Side-chain replacements in a minibinder against a Post-SET domain-containing protein

The target was a Post-SET domain-containing protein from Paenibacillus, or possibly one domain of it: MNAKQSSENKGRFYPDHFDQHPNEPTKDIFAINYNPKYGEGVIAKTFFRKGELIFRFQGTLLDYQTLYTLQQKQGVYIEDPYFMGKILHCCDPNTSVDMEEQVFWAIKDIKPGDFITMDYESTEDKLFRSFHCQCGSHKCRKLISGKGTHASPTE

The starting design was a 70-residue minibinder: QFASDDERVAYLREAAHAELGDKRFANFMRAFERMNAERAPPGESPEEERARFAEIFRSMGRDVLLGRQR

Every structure and outcome here came from computed predictions, and none was measured.

The site consisted largely of target loops and strands. The binder's first helix lay against target Phe128 and Arg129. Its second helix ran past target Tyr64, Thr66, Glu79 and Tyr82, and its third faced target Tyr34, Glu40, Tyr68 and Lys86. The binder's C-terminal tail reached toward target His89, Phe131 and Cys135.

The first mutant was Arg24Ile, in the binder's second helix. The arginine had rested against target Phe128 and hydrogen-bonded to its backbone. With this replacement, the binder ended up binding far worse than the starting design in the prediction. No reliable pose emerged. Isoleucine is short, branched and without a side-chain donor, so it probably could supply neither the reach nor the hydrogen bond.

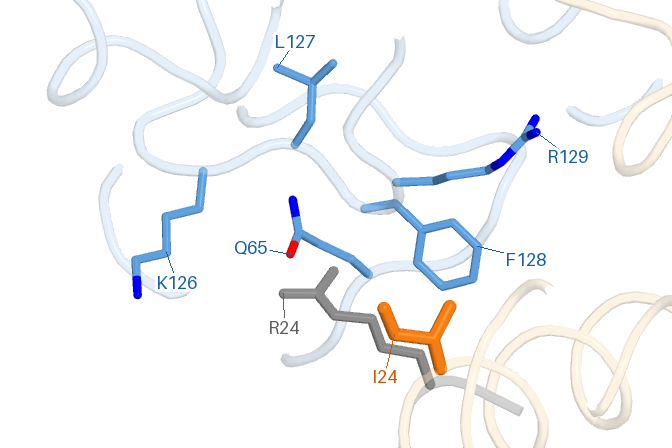
Arg24Ile is shown near target Phe128 and Arg129, with the old side chain gray, the new one orange and target residues blue. Dashes in these pictures mark polar contacts in a single prediction; the description keeps to bonds found in a majority of the models.

Arg68Lys changed a tail residue that had hydrogen-bonded to the backbone of target Gly85 and leaned on target Lys86 and Tyr120. For this mutant, predicted affinity stayed level, and the starting design was kept. The lysine still met target Tyr120, and it touched target Leu67 and bonded to its backbone, while binder Leu66 lost target Tyr34. The new contacts seemed roughly to offset the lost ones.

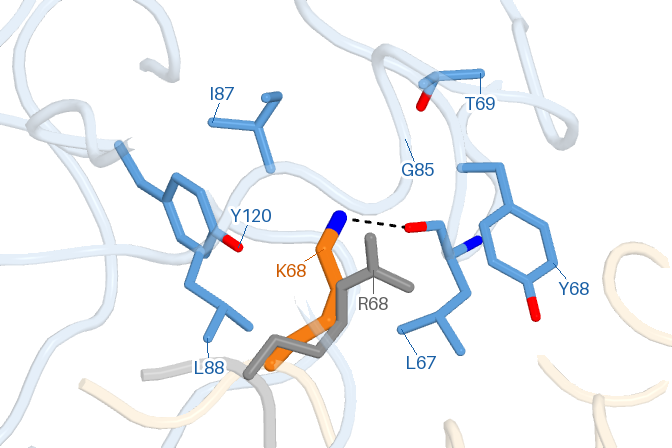
Arg68Lys is shown with target Leu67, Gly85 and Tyr120.

In the second helix, Asn27Asp replaced an amide that had touched target Tyr64 and hydrogen-bonded to the backbone of target Gln65. It left the design a much weaker predicted binder, which could not be placed with confidence. Aspartate has nearly the shape of asparagine, so the likely trouble was chemical: a hydrogen-bond donor gave way to a negative charge, which is costly to remove from water.

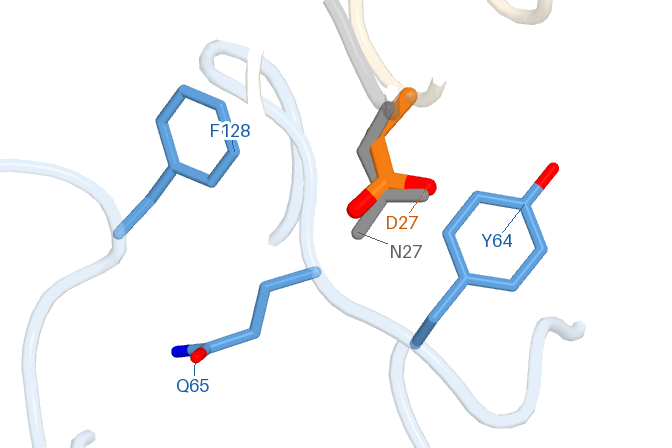
Asn27Asp is shown beside target Tyr64 and Gln65.

The next mutant combined Leu20Met in the first helix with Phe28Trp in the second. The leucine had lain against target Phe128, whereas the phenylalanine had no consistent target partner. Taken together, the replacements appeared to disfavor binding in the model. The methionine kept the Phe128 contact, the tryptophan found no steady partner, and binder Arg34 lost its contact with target Leu62. A more flexible chain or a larger ring may have shifted the helices, but their effects could not be separated.

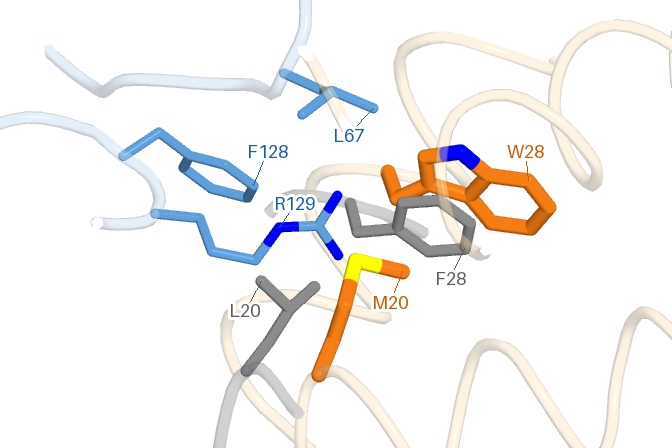
Leu20Met and Phe28Trp are shown with target Leu67, Phe128 and Arg129.

Leu20Ala shortened the same leucine, next to target Phe128, to a methyl side chain. As for this mutant, it ended up with far worse predicted binding and no dependable pose. The position probably needed hydrophobic bulk, either to meet the target or to hold the binder's own helices in place.

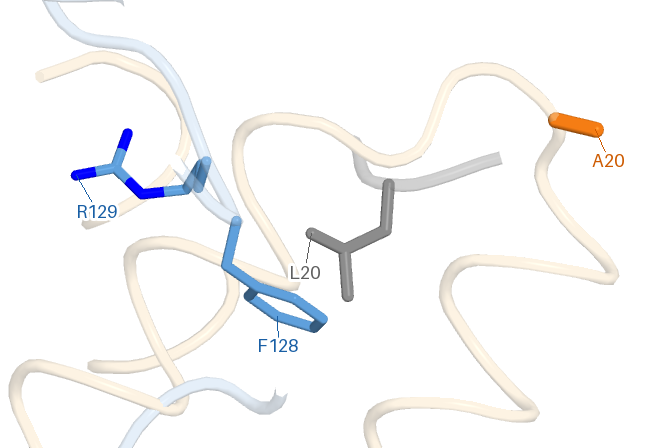
Leu20Ala is laid onto the earlier design's pose, beside target Phe128 and Arg129.

Leu20Gly removed that side chain altogether and came with Ser59Asp in the third helix, where the serine had hydrogen-bonded to target Glu40. For this pair, predicted affinity fell steeply, and the binder's placement was uncertain. Alanine's result suggested that losing the leucine could suffice, and glycine also tends to loosen helices. The aspartate might have repelled target Glu40, but its share was unknown.

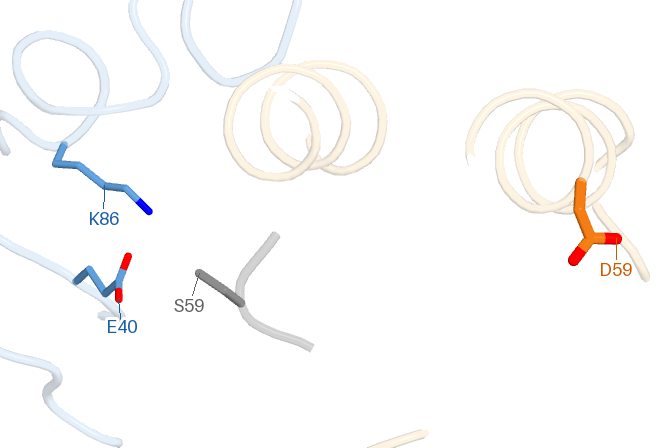
Ser59Asp is shown near target Glu40 and Lys86, with the mutant laid onto the earlier design's pose.

Glu38Leu altered a second-helix glutamate that had touched target Phe18 and hydrogen-bonded to target Tyr82. The replacement left a far weaker binder in the prediction. Leucine only grazed target His17 and Tyr82. Although aromatic neighbors can suit a hydrophobic residue, this spot seemed to need a longer side chain with a polar tip.

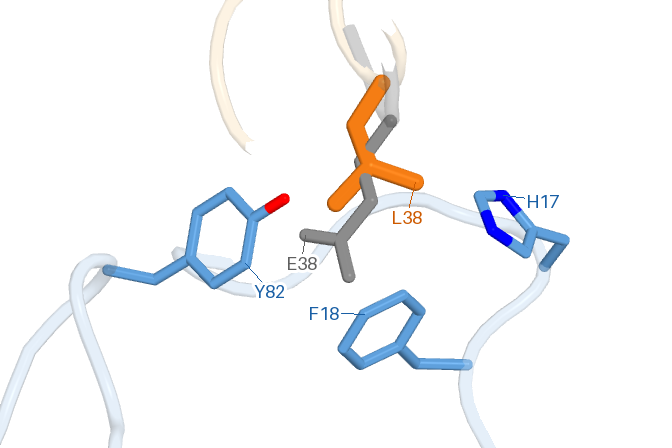
Glu38Leu is shown among target His17, Phe18 and Tyr82.

Ala31His put a ring in the middle of the second helix, where alanine had sat against target Thr66. Taken on its own, it appeared to disfavor modelled binding strongly, and no trustworthy pose was found. An interface alanine often marks a close approach between two surfaces, and histidine probably did not fit the gap.

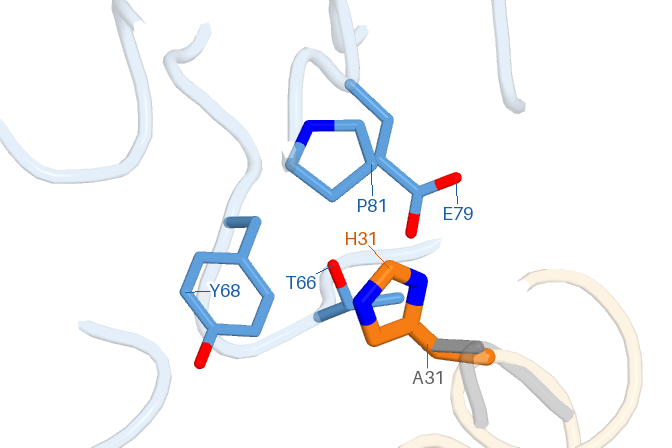
Ala31His is shown with target Thr66, Tyr68, Glu79 and Pro81.

Gln69Ser shortened a tail residue that had rested on target Phe131. With serine there, the binder ended up with better predicted binding, and this mutant became the best design so far. The serine touched the same phenylalanine, so the contacts did not explain the gain.

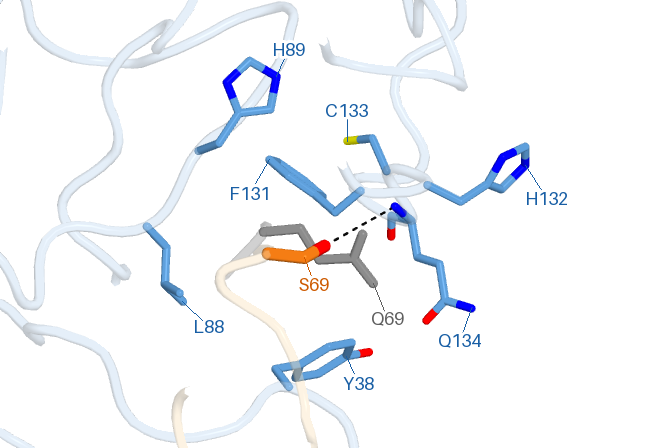
Gln69Ser is shown near target His89, Phe131 and Gln134.

With that serine carried forward, Arg30Val replaced a second-helix arginine that both lay against target Tyr64 and hydrogen-bonded to it. Predicted affinity fell sharply relative to the best design so far, and the complex could not be modelled confidently. Valine was probably too short to cover the ring, and it also lacks a side-chain donor and suits helices poorly.

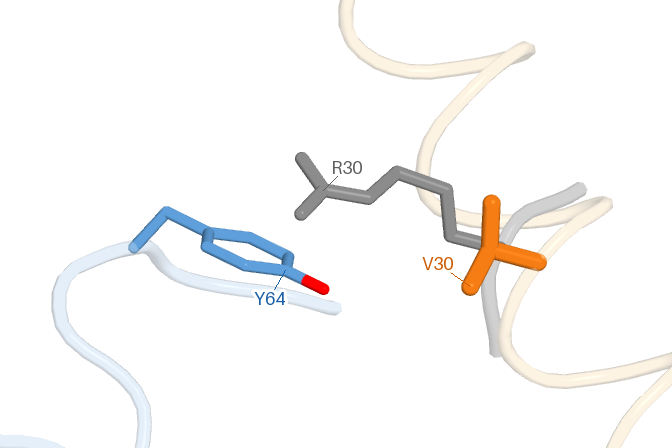
Arg30Val is shown beside target Tyr64.

Gly67Asn added a side chain at the start of the tail, where glycine had only brushed target Tyr38 and Arg129. It left the design a stronger predicted binder and was carried forward. The asparagine hydrogen-bonded to the backbone of target His132 and touched target Gln134, which may have helped to position the tail. Contacts shifted elsewhere too: binder Leu20 reached target Arg129, while binder Asn27 and Ser59 lost their hydrogen bonds to target Gln65 and Lys86, respectively.

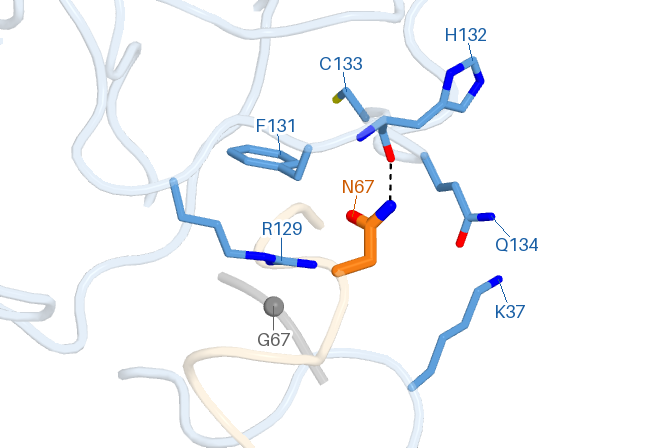
Gly67Asn is shown with target Arg129, His132 and Gln134.

Ser69Gln then put glutamine back in the tail. By now the serine lay against target His89 and Cys133 and bonded to the backbone of target Gln134. Taken on its own, the replacement appeared neutral for predicted binding, so serine stayed. Glutamine touched those three residues as well as target Tyr38 and Cys135, but lacked the hydrogen bond. Broader contact may have balanced that loss, and serine's earlier advantage seemed to depend on its neighbors.

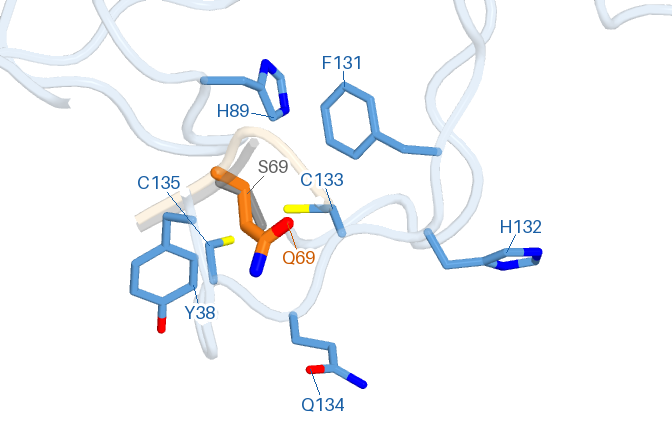
Ser69Gln is shown among target Tyr38, His89, Cys133, Gln134 and Cys135.

Glu38Ala was paired with Arg68Lys. In the best design so far, the glutamate hydrogen-bonded to target His17, while the arginine touched target Leu88 and bonded to the backbones of target Tyr38, Glu40 and His89. As for this pair, the binder ended up binding worse in the model. Alanine scarcely reached target His17 and Tyr82, and lysine kept only the main-chain bond to target His89 while adding contact with target Phe131. A cost for losing the glutamate would agree with Glu38Leu, but both replacements removed hydrogen bonds, so neither could be blamed alone.

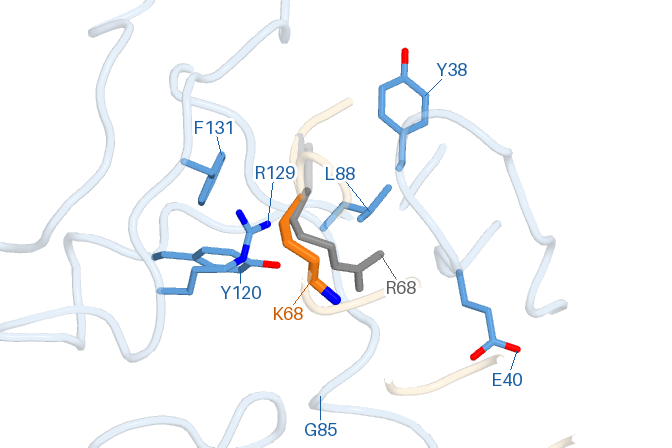
Arg68Lys is shown with target Tyr38, Glu40, Leu88 and Phe131.

Arg62Leu changed a third-helix arginine that had lain against target Tyr34. For this mutant, computed affinity dropped far below that of the best design so far. Leucine made no lasting target contact, although binder Asn27 regained its bond to the backbone of target Gln65. Arginine's length and flat guanidinium group probably let it reach a ring that leucine could not.

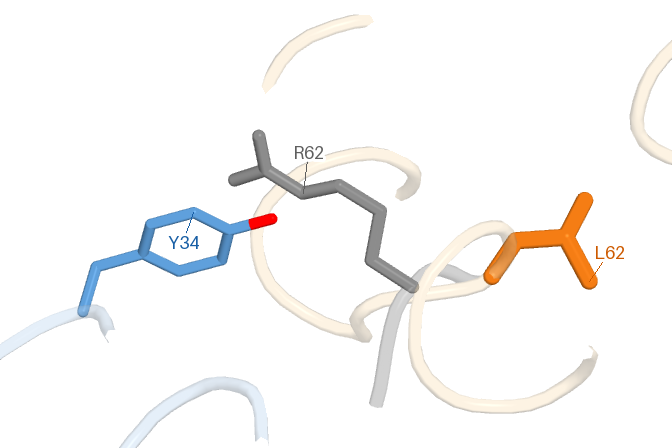
Arg62Leu is shown beside target Tyr34.

Arg68Pro and Ser69Gln changed adjacent tail residues. The arginine had bonded to the backbones of target Tyr38, Glu40 and His89, and the serine had met target His89, Cys133 and Gln134. The pair left a stronger predicted binder, which became the best design so far. Proline rested on target Tyr38. Glutamine touched target Tyr38, Leu88, Cys133 and Gln134, took over the main-chain pairing with target His89, and made further bonds to the backbones of His89 and Gln134. Binder Asp63 gained a salt bridge to target Lys86 and contact with target Tyr68, while binder Leu20 parted from target Phe128 and Arg129. Since Ser69Gln alone had been neutral, the gain apparently required proline, whose rigid ring may have steered the glutamine into place.

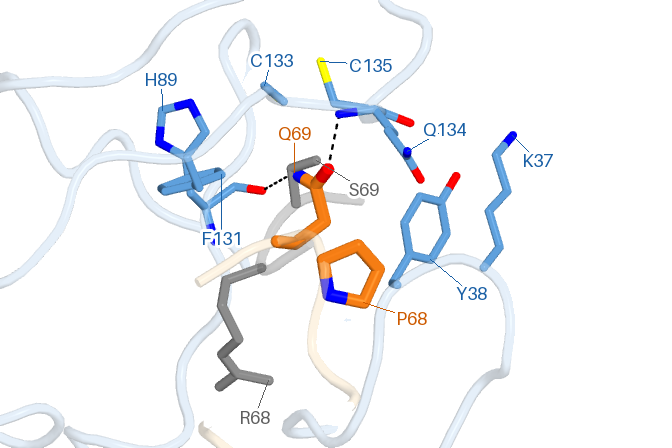
Arg68Pro and Ser69Gln are shown with target Tyr38, His89, Cys133 and Gln134.

On that design, Ser59Phe replaced a third-helix serine that hydrogen-bonded to target Lys86. By itself, it appeared to make little difference to predicted binding and was not kept. The ring lay against the same lysine, and binder Phe28 reached target Leu67, while binder Gln69 lost target Tyr38 and Cys133. Contact with the lysine's hydrocarbon chain may have substituted for the hydrogen bond.

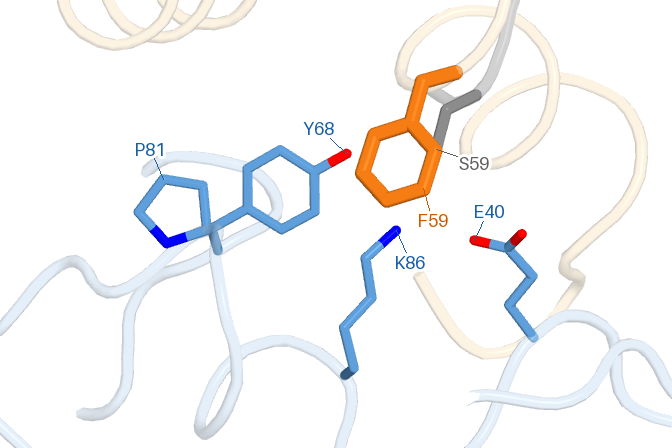
Ser59Phe is shown near target Glu40, Tyr68 and Lys86.

Arg34Lys changed a second-helix arginine that had touched target Leu62, hydrogen-bonded to target Tyr64 and formed a salt bridge with target Glu79. With lysine, the binder was predicted to bind about as well as before, and arginine was retained. The lysine kept the salt bridge and traded the other contacts for a hydrogen bond to target Thr60, suggesting that positive charge mattered more here than exact shape.

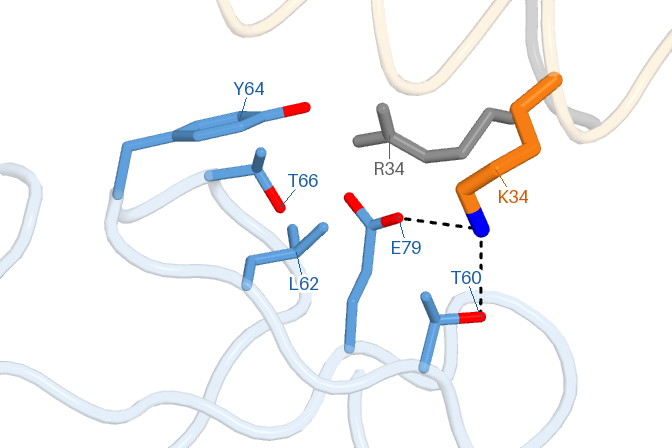
Arg34Lys is shown with target Thr60, Leu62, Tyr64 and Glu79.

The best design overall was the one produced by Arg68Pro with Ser69Gln: QFASDDERVAYLREAAHAELGDKRFANFMRAFERMNAERAPPGESPEEERARFAEIFRSMGRDVLLNPQR

Because binder position 69 had returned to glutamine, it differed from the start only by Gly67Asn and Arg68Pro. Its predicted binding was far better than that of the start, and its interface was modelled with confidence. Binder Asn67 now lay against target Gly39, so its earlier bond to target His132 was not a lasting feature.

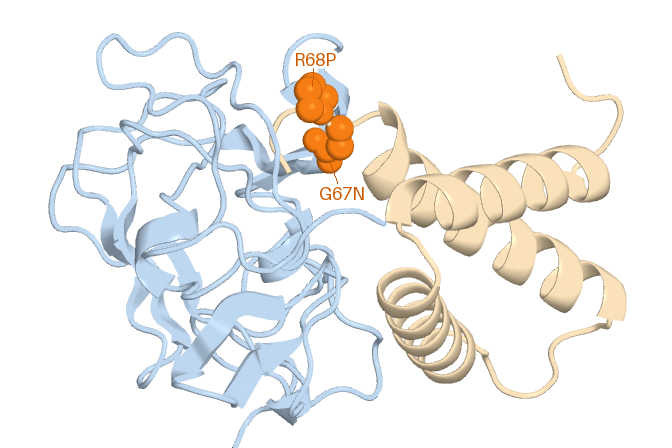
The whole final complex is shown with the target pale blue, the binder pale orange and the side chains that differ from the start as orange spheres.

Against this target, the predictions favored a second helix with closely matched side chains: Arg24 at target Phe128, a neutral Asn27 and a long Arg30 at target Tyr64, a small Ala31 at target Thr66, and Glu38 near target Tyr82. Binder position 34 accepted either arginine or lysine opposite target Glu79. In the first helix, leucine was preferred at position 20, even though it no longer touched the target in the best design. In the third helix, arginine was preferred at position 62, also without a final contact, and position 59 accepted serine or phenylalanine. Binder Asp63 linked target Tyr68, Lys86 and Arg129, but was never varied.

The predicted gains all came in the binder's tail, where the favored combination was Asn67, Pro68 and Gln69, lying along target Tyr38 and Gly39 and bonding to the backbones of target His89 and Gln134. The changes to avoid, by the same predictions, were shrinking binder position 20, putting a negative charge at 27, adding bulk at 31, and exchanging the long charged side chains at 24, 30, 38 or 62 for shorter hydrophobic ones.